The target was a GCN5-related N-acetyltransferase from Betaproteobacteria.

Target sequence: MILIKSWQDAQREAYPIRKLVFIEEQGVPEEMELDVFDPLAQHALAYLDSQCIGTARLLAPSRTTGRIGRMAVLPQYRKQGHGGRLLRALLEQGQSKGITQFELHAQLSAIPFYEQLGFIAQGATYDEAGIAHRDMILSI

Starting minibinder, 68 residues: QPLSDNELFWGNPDEAADLVARMEAMSKEDKHRLARLANELAPKISFAEMLEVIREFLEEAEERRRQQ

Here is the predicted structure of the unmutated complex.
Amino acid sequence: MILIKSWQDAQREAYPIRKLVFIEEQGVPEEMELDVFDPLAQHALAYLDSQCIGTARLLAPSRTTGRIGRMAVLPQYRKQGHGGRLLRALLEQGQSKGITQFELHAQLSAIPFYEQLGFIAQGATYDEAGIAHRDMILSI
Amino acid sequence: QPLSDNELFWGNPDEAADLVARMEAMSKEDKHRLARLANELAPKISFAEMLEVIREFLEEAEERRRQQ
Repeated sequence: MILIKSWQDAQREAYPIRKLVFIEEQGVPEEMELDVFDPLAQHALAYLDSQCIGTARLLAPSRTTGRIGRMAVLPQYRKQGHGGRLLRALLEQGQSKGITQFELHAQLSAIPFYEQLGFIAQGATYDEAGIAHRDMILSI
Repeated sequence: QPLSDNELFWGNPDEAADLVARMEAMSKEDKHRLARLANELAPKISFAEMLEVIREFLEEAEERRRQQ
């Protein structure tokens, strides 16, 4: 089950997952993980048996552009389609509100996952938080 | 029809874009200070109250920058 919530409603379930995945597992500094945009974003939460097991975020920096980020699934629930369900829910929500272009910064290992949903990698590889990334865009 | 939190997010797209741009322009220190404040307040205040906190923080940060 996927629910989309404000930061006020999502924080208690989303932030612990992000802390575990990004800060503890990947070594992202807290100051880079905790960011100012969470209160202005929509947060997708994936549930299994009433447990939140994953999250993702949609920010709208303009009327027609959506920025996907903070995709995280607990290690024991990965490769079971939860990431795809999170992403599709955010794409549907953004599209229903007028978003025509979605963008994200993909870790290199995640590019095939986003390509299956129609994202196209563009530009050069760059470092973000010590991890190689590329920009990816979906136009609808 | 009752308004949802999603409708509150999308109800002012020009303001949302303005806030995002102004937040991106803040120093790293101010971004971190606001992020921590917002994270502490999120379970305690409404979305409308959160927007006001953000607006006030941005105005104060921008005033400090103009005085430099």

The site centred on a target loop carrying the hydrophobic L34, V36, F37, P39 and L40, with Q11, Q42, the stretch from L58 to R63, and R67 around it. All structures and outcomes were computed, not measured.

## Candidate 1: A25->R

A25->R ranked about level with the starting design, which remained the incumbent, or best design so far. Neither side chain at this helix 2 position kept a steady hold on the target.

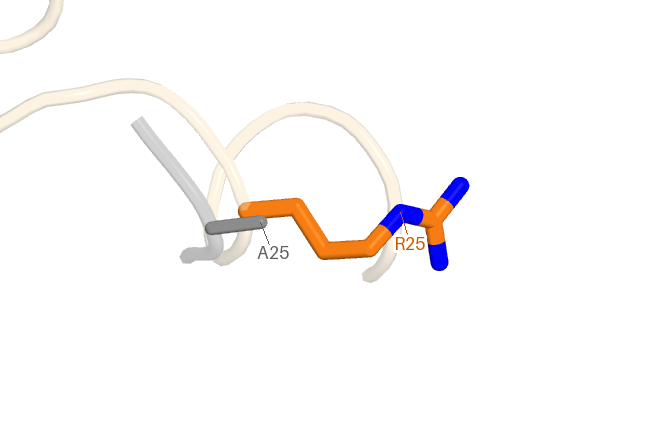
A25->R, with the old side chain gray and the new one orange; target residues, blue in close-ups, were too distant to draw. Dashes in these pictures mark polar contacts in a single prediction; the text follows the consensus of the predictions, so the two can differ.

## Candidate 2: N39->E

N39->E, in helix 3, came out behind in the prediction. Glutamate kept the backbone hydrogen bond to target Q11 and the packing against L34, and reached Y15, but lost the side-chain bond to Q11. The amide, which can donate a hydrogen bond, probably suited that partner better.

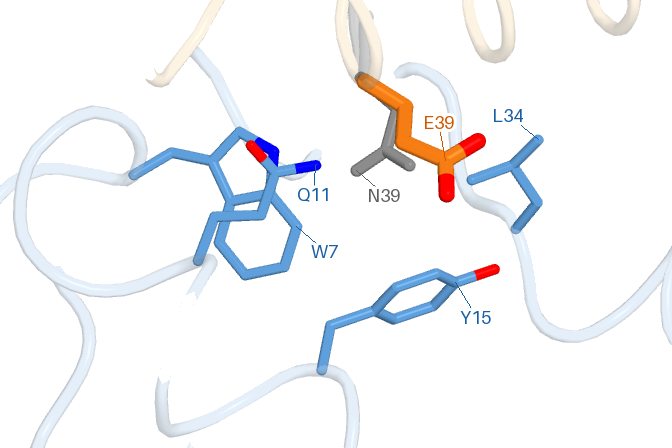
N39->E beside target W7, Q11, Y15 and L34.

## Candidate 3: K31->W

K31->W left the ranking essentially unchanged and was not kept. Lysine at this helix 3 position lay against target V36, while tryptophan also covered L34 and D35, and binder H32 gained a hydrogen bond to the target's E31 backbone. The extra contact brought no evident benefit.

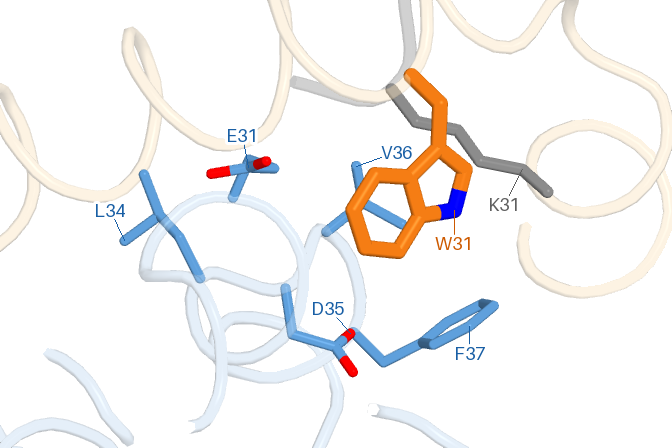
K31->W with target E31 and L34 through F37.

## Candidate 4: V20->A

With V20->A, the design was expected to be a weaker binder. Valine, in helix 2, nestled against target F37, L59 and P61, whereas alanine only grazed F37, probably leaving this hydrophobic patch underfilled. The salt bridge from binder E24 to target R67 also disappeared.

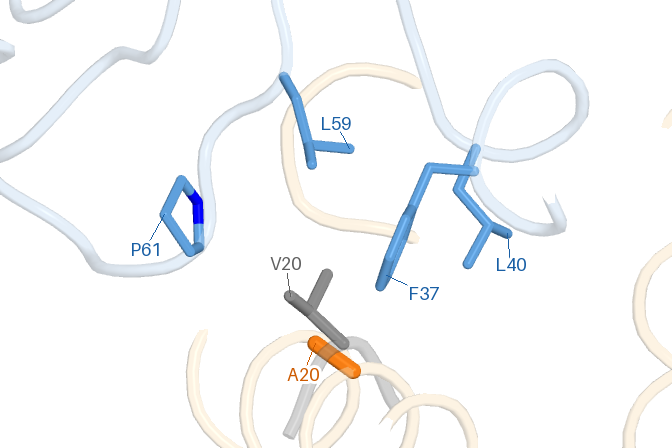
V20->A facing target F37, L40, L59 and P61.

## Candidate 5: D5->F

D5->F ranked higher and became the incumbent. The helix 1 aspartate had no stable partner, but phenylalanine packed against target S6, L40, A41 and Q42. Binder W10 also reached target Q93, while binder M50 left target P39. Burying a ring at a previously idle position plausibly explained the gain.

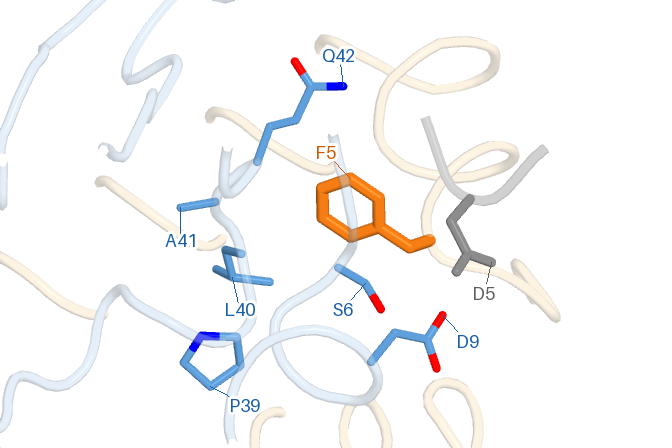
D5->F with target S6, D9 and P39 through Q42.

## Candidate 6: N6->D/M23->I

N6->D/M23->I came out ahead in the prediction, and both changes were carried forward. In helix 1, aspartate brushed target Q42, where the incumbent's asparagine had no lasting contact. In helix 2, isoleucine kept target V36 and F37 but gave up L40, which binder F9 picked up. Neither change could be credited alone.

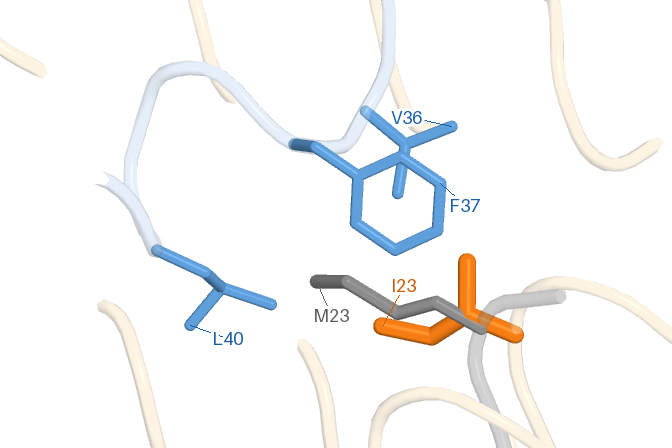
M23->I beside target V36, F37 and L40.

## Candidate 7: A17->L

A17->L ranked far lower than the incumbent. Leucine pressed against target P61 and S62, which the helix 2 alanine had only skimmed. Meanwhile binder V20 lost target P61, and binder N39 lost hydrogen bonds to target W7 and Q11. The added bulk may have levered the binder out of position.

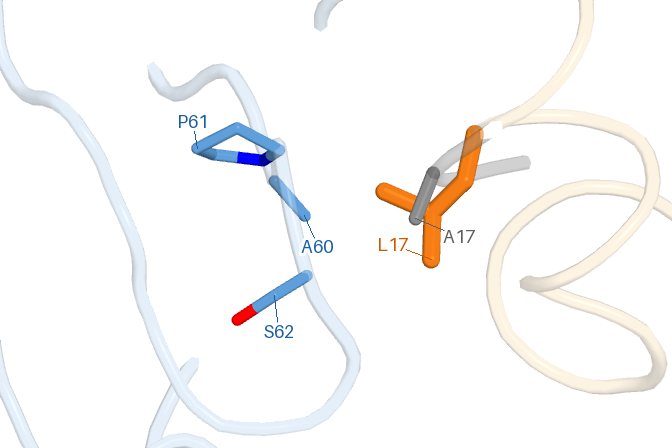
A17->L next to target A60, P61 and S62.

## Candidate 8: V20->I/P43->G

The prediction put V20->I/P43->G behind. Isoleucine added target L59 to valine's F37 and P61, while glycine in helix 3 lost proline's slight contact with target Q11. Binder N39 again lost hydrogen bonds to target W7 and Q11. This pairing alone could not show which change was responsible.

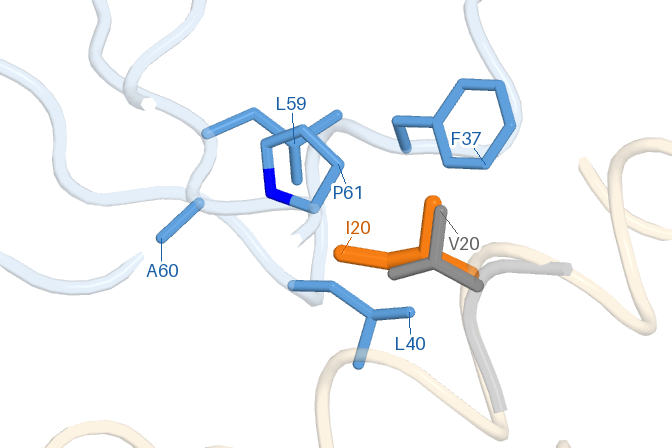
V20->I among target F37, L40, L59, A60 and P61.

## Candidate 9: P13->Q

P13->Q was expected to weaken binding. Both residues rested against target R63, so the local contacts did not explain the result. Binder F5 shifted from target L40 and A41 toward K5 and S6, hinting that the rigid proline early in helix 2 helped position helix 1.

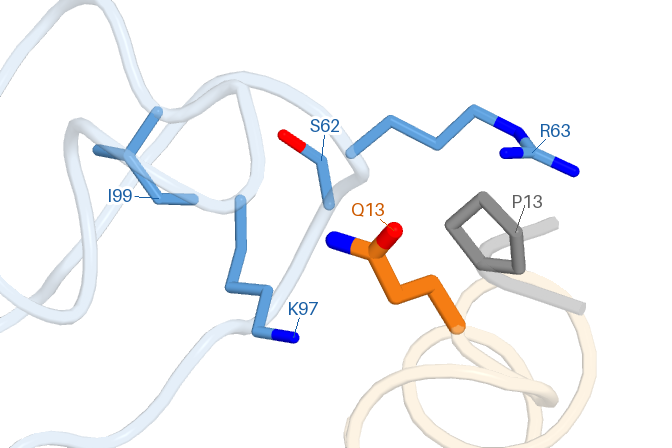
P13->Q with target S62, R63, K97 and I99.

## Candidate 10: V20->W

V20->W came out far behind in the prediction. Tryptophan met target L59 as well as F37 and P61, but binder E24 lost its salt bridge to target R67, and binder I45 its backbone hydrogen bond to target Q8. Since alanine had also ranked lower, the patch seemed to need an intermediate size.

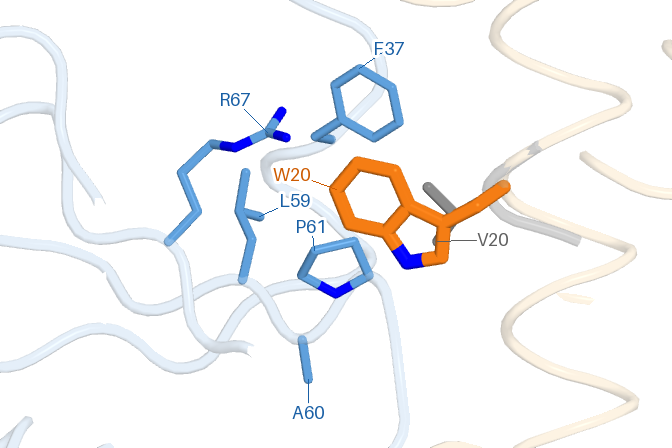
V20->W against target F37, L59, A60, P61 and R67.

## Candidate 11: P43->G

On its own, P43->G ranked lower. Proline lightly touched target Q8 and Q11, glycine only Q8, and binder N39 lost its hydrogen bond to target W7. Glycine's flexibility may have loosened the end of helix 3. This change could account for candidate 8, leaving isoleucine at binder position 20 unresolved.

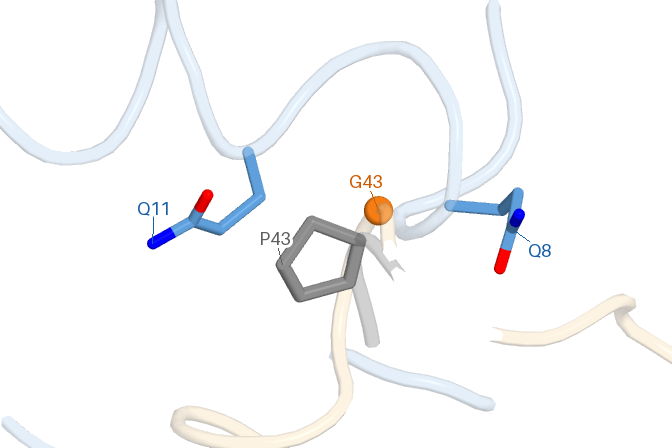
P43->G near target Q8 and Q11.

## Candidate 12: A16->I

A16->I was expected to give a stronger binder and became the incumbent. Alanine in helix 2 had no regular contact, and isoleucine just reached target L40 and A60. Binder D6 gained a hydrogen bond to target Q42, and binder F5 traded target L40 and A41 for K5 and S6. With so little direct contact, the benefit may have been partly indirect.

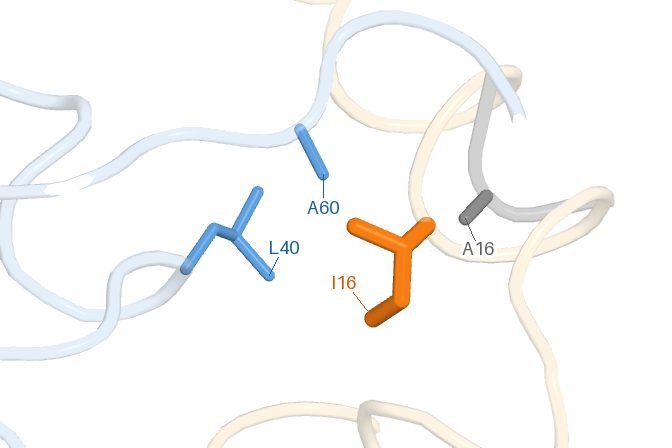
A16->I with target L40 and A60.

## Candidate 13: P43->H

P43->H made no appreciable difference to the ranking, so proline stayed. Histidine grazed target Q8 and Q11, where proline had grazed only Q11. This tolerance fitted the idea that glycine's cost came from flexibility.

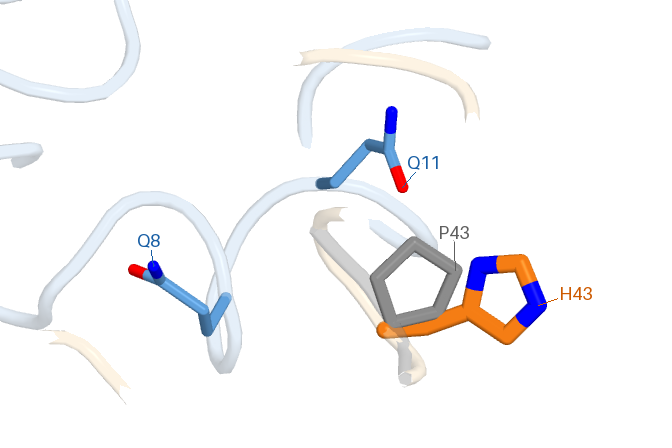
P43->H near target Q8 and Q11.

## Candidate 14: W10->Q

W10->Q ranked far lower. The helix 1 tryptophan had packed among target Q42, L58, Q93, K97 and I99, and glutamine held none of them. Binder F5 and D6 lost contacts too, suggesting that the large ring anchored the whole helix.

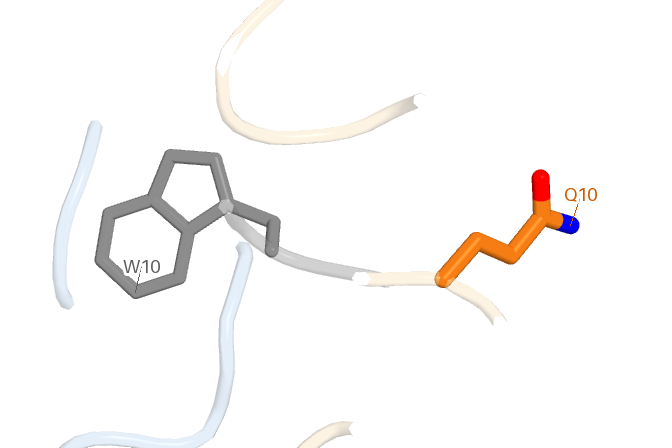
W10->Q, with the old binder laid onto the new pose and no target residue near enough to draw.

## Candidate 15: F5->D

The reversion F5->D came out behind in the prediction. Packing against target K5, S6 and Q42 gave way to a glancing contact with K97, and binder F9 lost target A41 and A60. As in candidate 5, this surface appeared to prefer a ring to a small charged group.

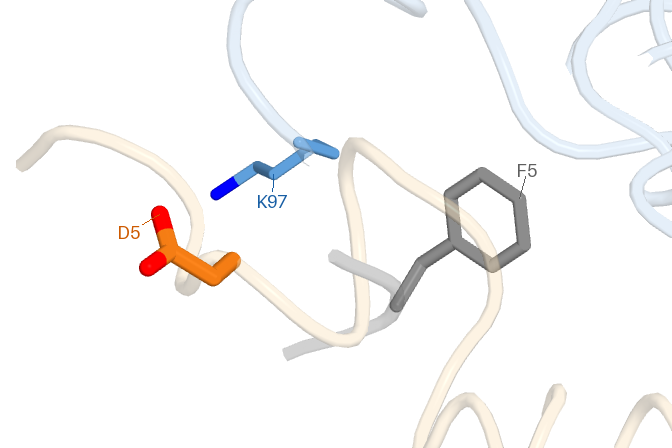
F5->D near target K97, with the old binder overlaid on the new pose.

## Candidate 16: W10->F

With W10->F, weaker binding was expected. Phenylalanine kept only target Q42 of tryptophan's partners and settled against K5 and S6, while binder F5 lost all three. Aromatic character alone apparently could not keep helix 1 in place.

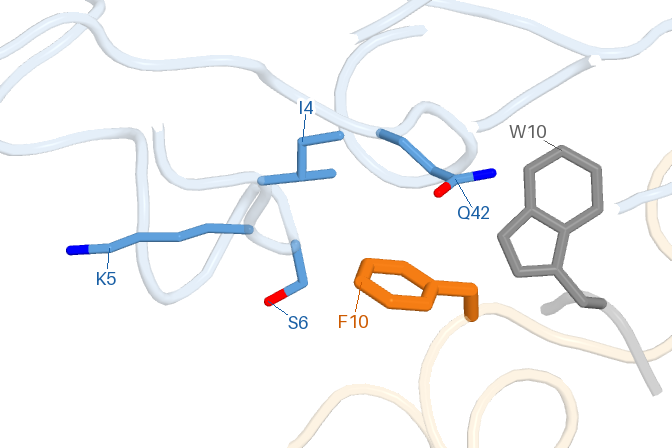
W10->F with target I4, K5, S6 and Q42, the old binder overlaid on the new pose.

## Candidate 17: F9->Y

F9->Y ranked on a par with the incumbent and was not adopted. Tyrosine preserved helix 1 packing against target L40, A41, Q42 and A60 and added hydrogen bonds to the L40 and A60 backbones. Desolvating the hydroxyl, or losing the bond from binder D6 to target Q42, may have offset them.

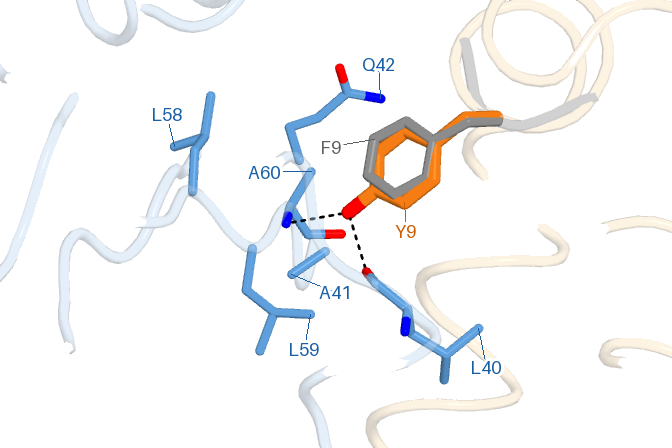
F9->Y with target L40 through Q42 and L58 through A60.

## Candidate 18: W10->M

W10->M ranked lower. Of tryptophan's partners, methionine retained only target Q42, and binder F5 lost its packing as well. A flexible hydrophobic chain seemed a poor substitute for the broad, rigid indole.

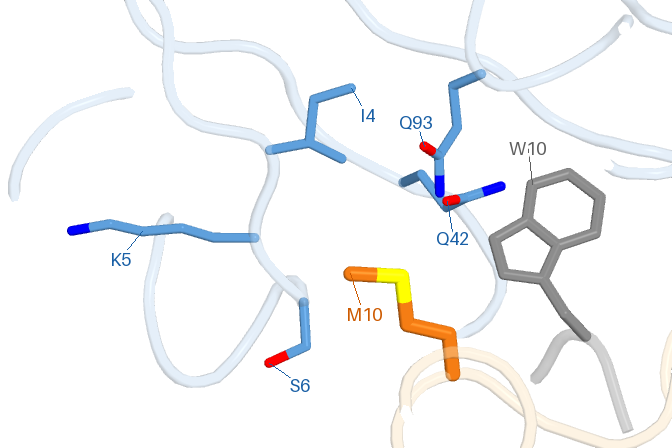
W10->M with target I4, K5, S6, Q42 and Q93, the old binder overlaid on the new pose.

## Candidate 19: F5->M

F5->M fell behind in the prediction. Methionine found no steady partner in place of target K5, S6 and Q42, and binder W10 picked up target I4 and K5. Helix 1 had probably shifted without the ring.

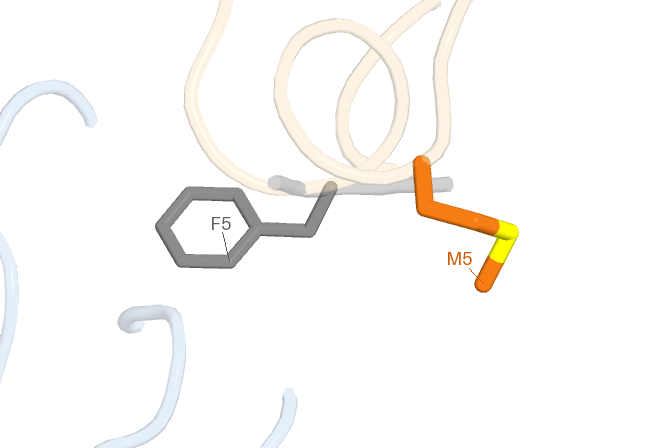
F5->M, with the old binder laid onto the new pose and no target residue within drawing range.

## The final design and what the target favored

Candidate 12 was the best overall, carrying D5->F/N6->D/A16->I/M23->I. It ranked far higher than the start, and its interface was predicted with confidence.

Final sequence: QPLSFDELFWGNPDEIADLVARIEAMSKEDKHRLARLANELAPKISFAEMLEVIREFLEEAEERRRQQ

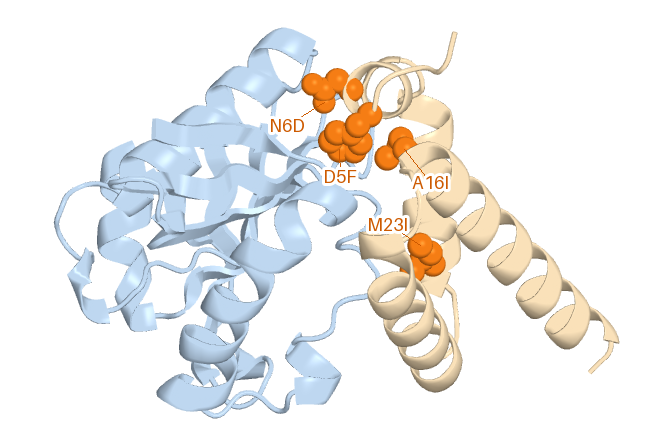
The final complex, with the target pale blue, the binder pale orange and side chains that differ from the start as orange spheres.

The predictions favored an aromatic face on binder helix 1. Position 10 needed tryptophan, set against target Q42, L58, Q93, K97 and I99, and position 5 did best with phenylalanine, beside target K5, S6 and Q42. Binder position 9 accepted phenylalanine or tyrosine.

On helix 2, they favored proline at 13, isoleucine at 16, a small residue at 17 and a valine-sized hydrophobe at 20, facing target F37, L59 and P61. Binder D6 and I23 were supported only as a pair. Salt bridges from binder D14 and E24 to target R63 and R67 were present at the start and the end but never tested directly. On helix 3, asparagine was preferred to glutamate at 39, opposite target Q11.

The predictions argued against added bulk at binder position 17, much larger or smaller residues at 20, glycine at 43 and replacing the rings at 5 or 10. Extra contacts at 9 and 31 earned nothing, so preserving the fit of these anchors seemed to matter more than touching more of the target.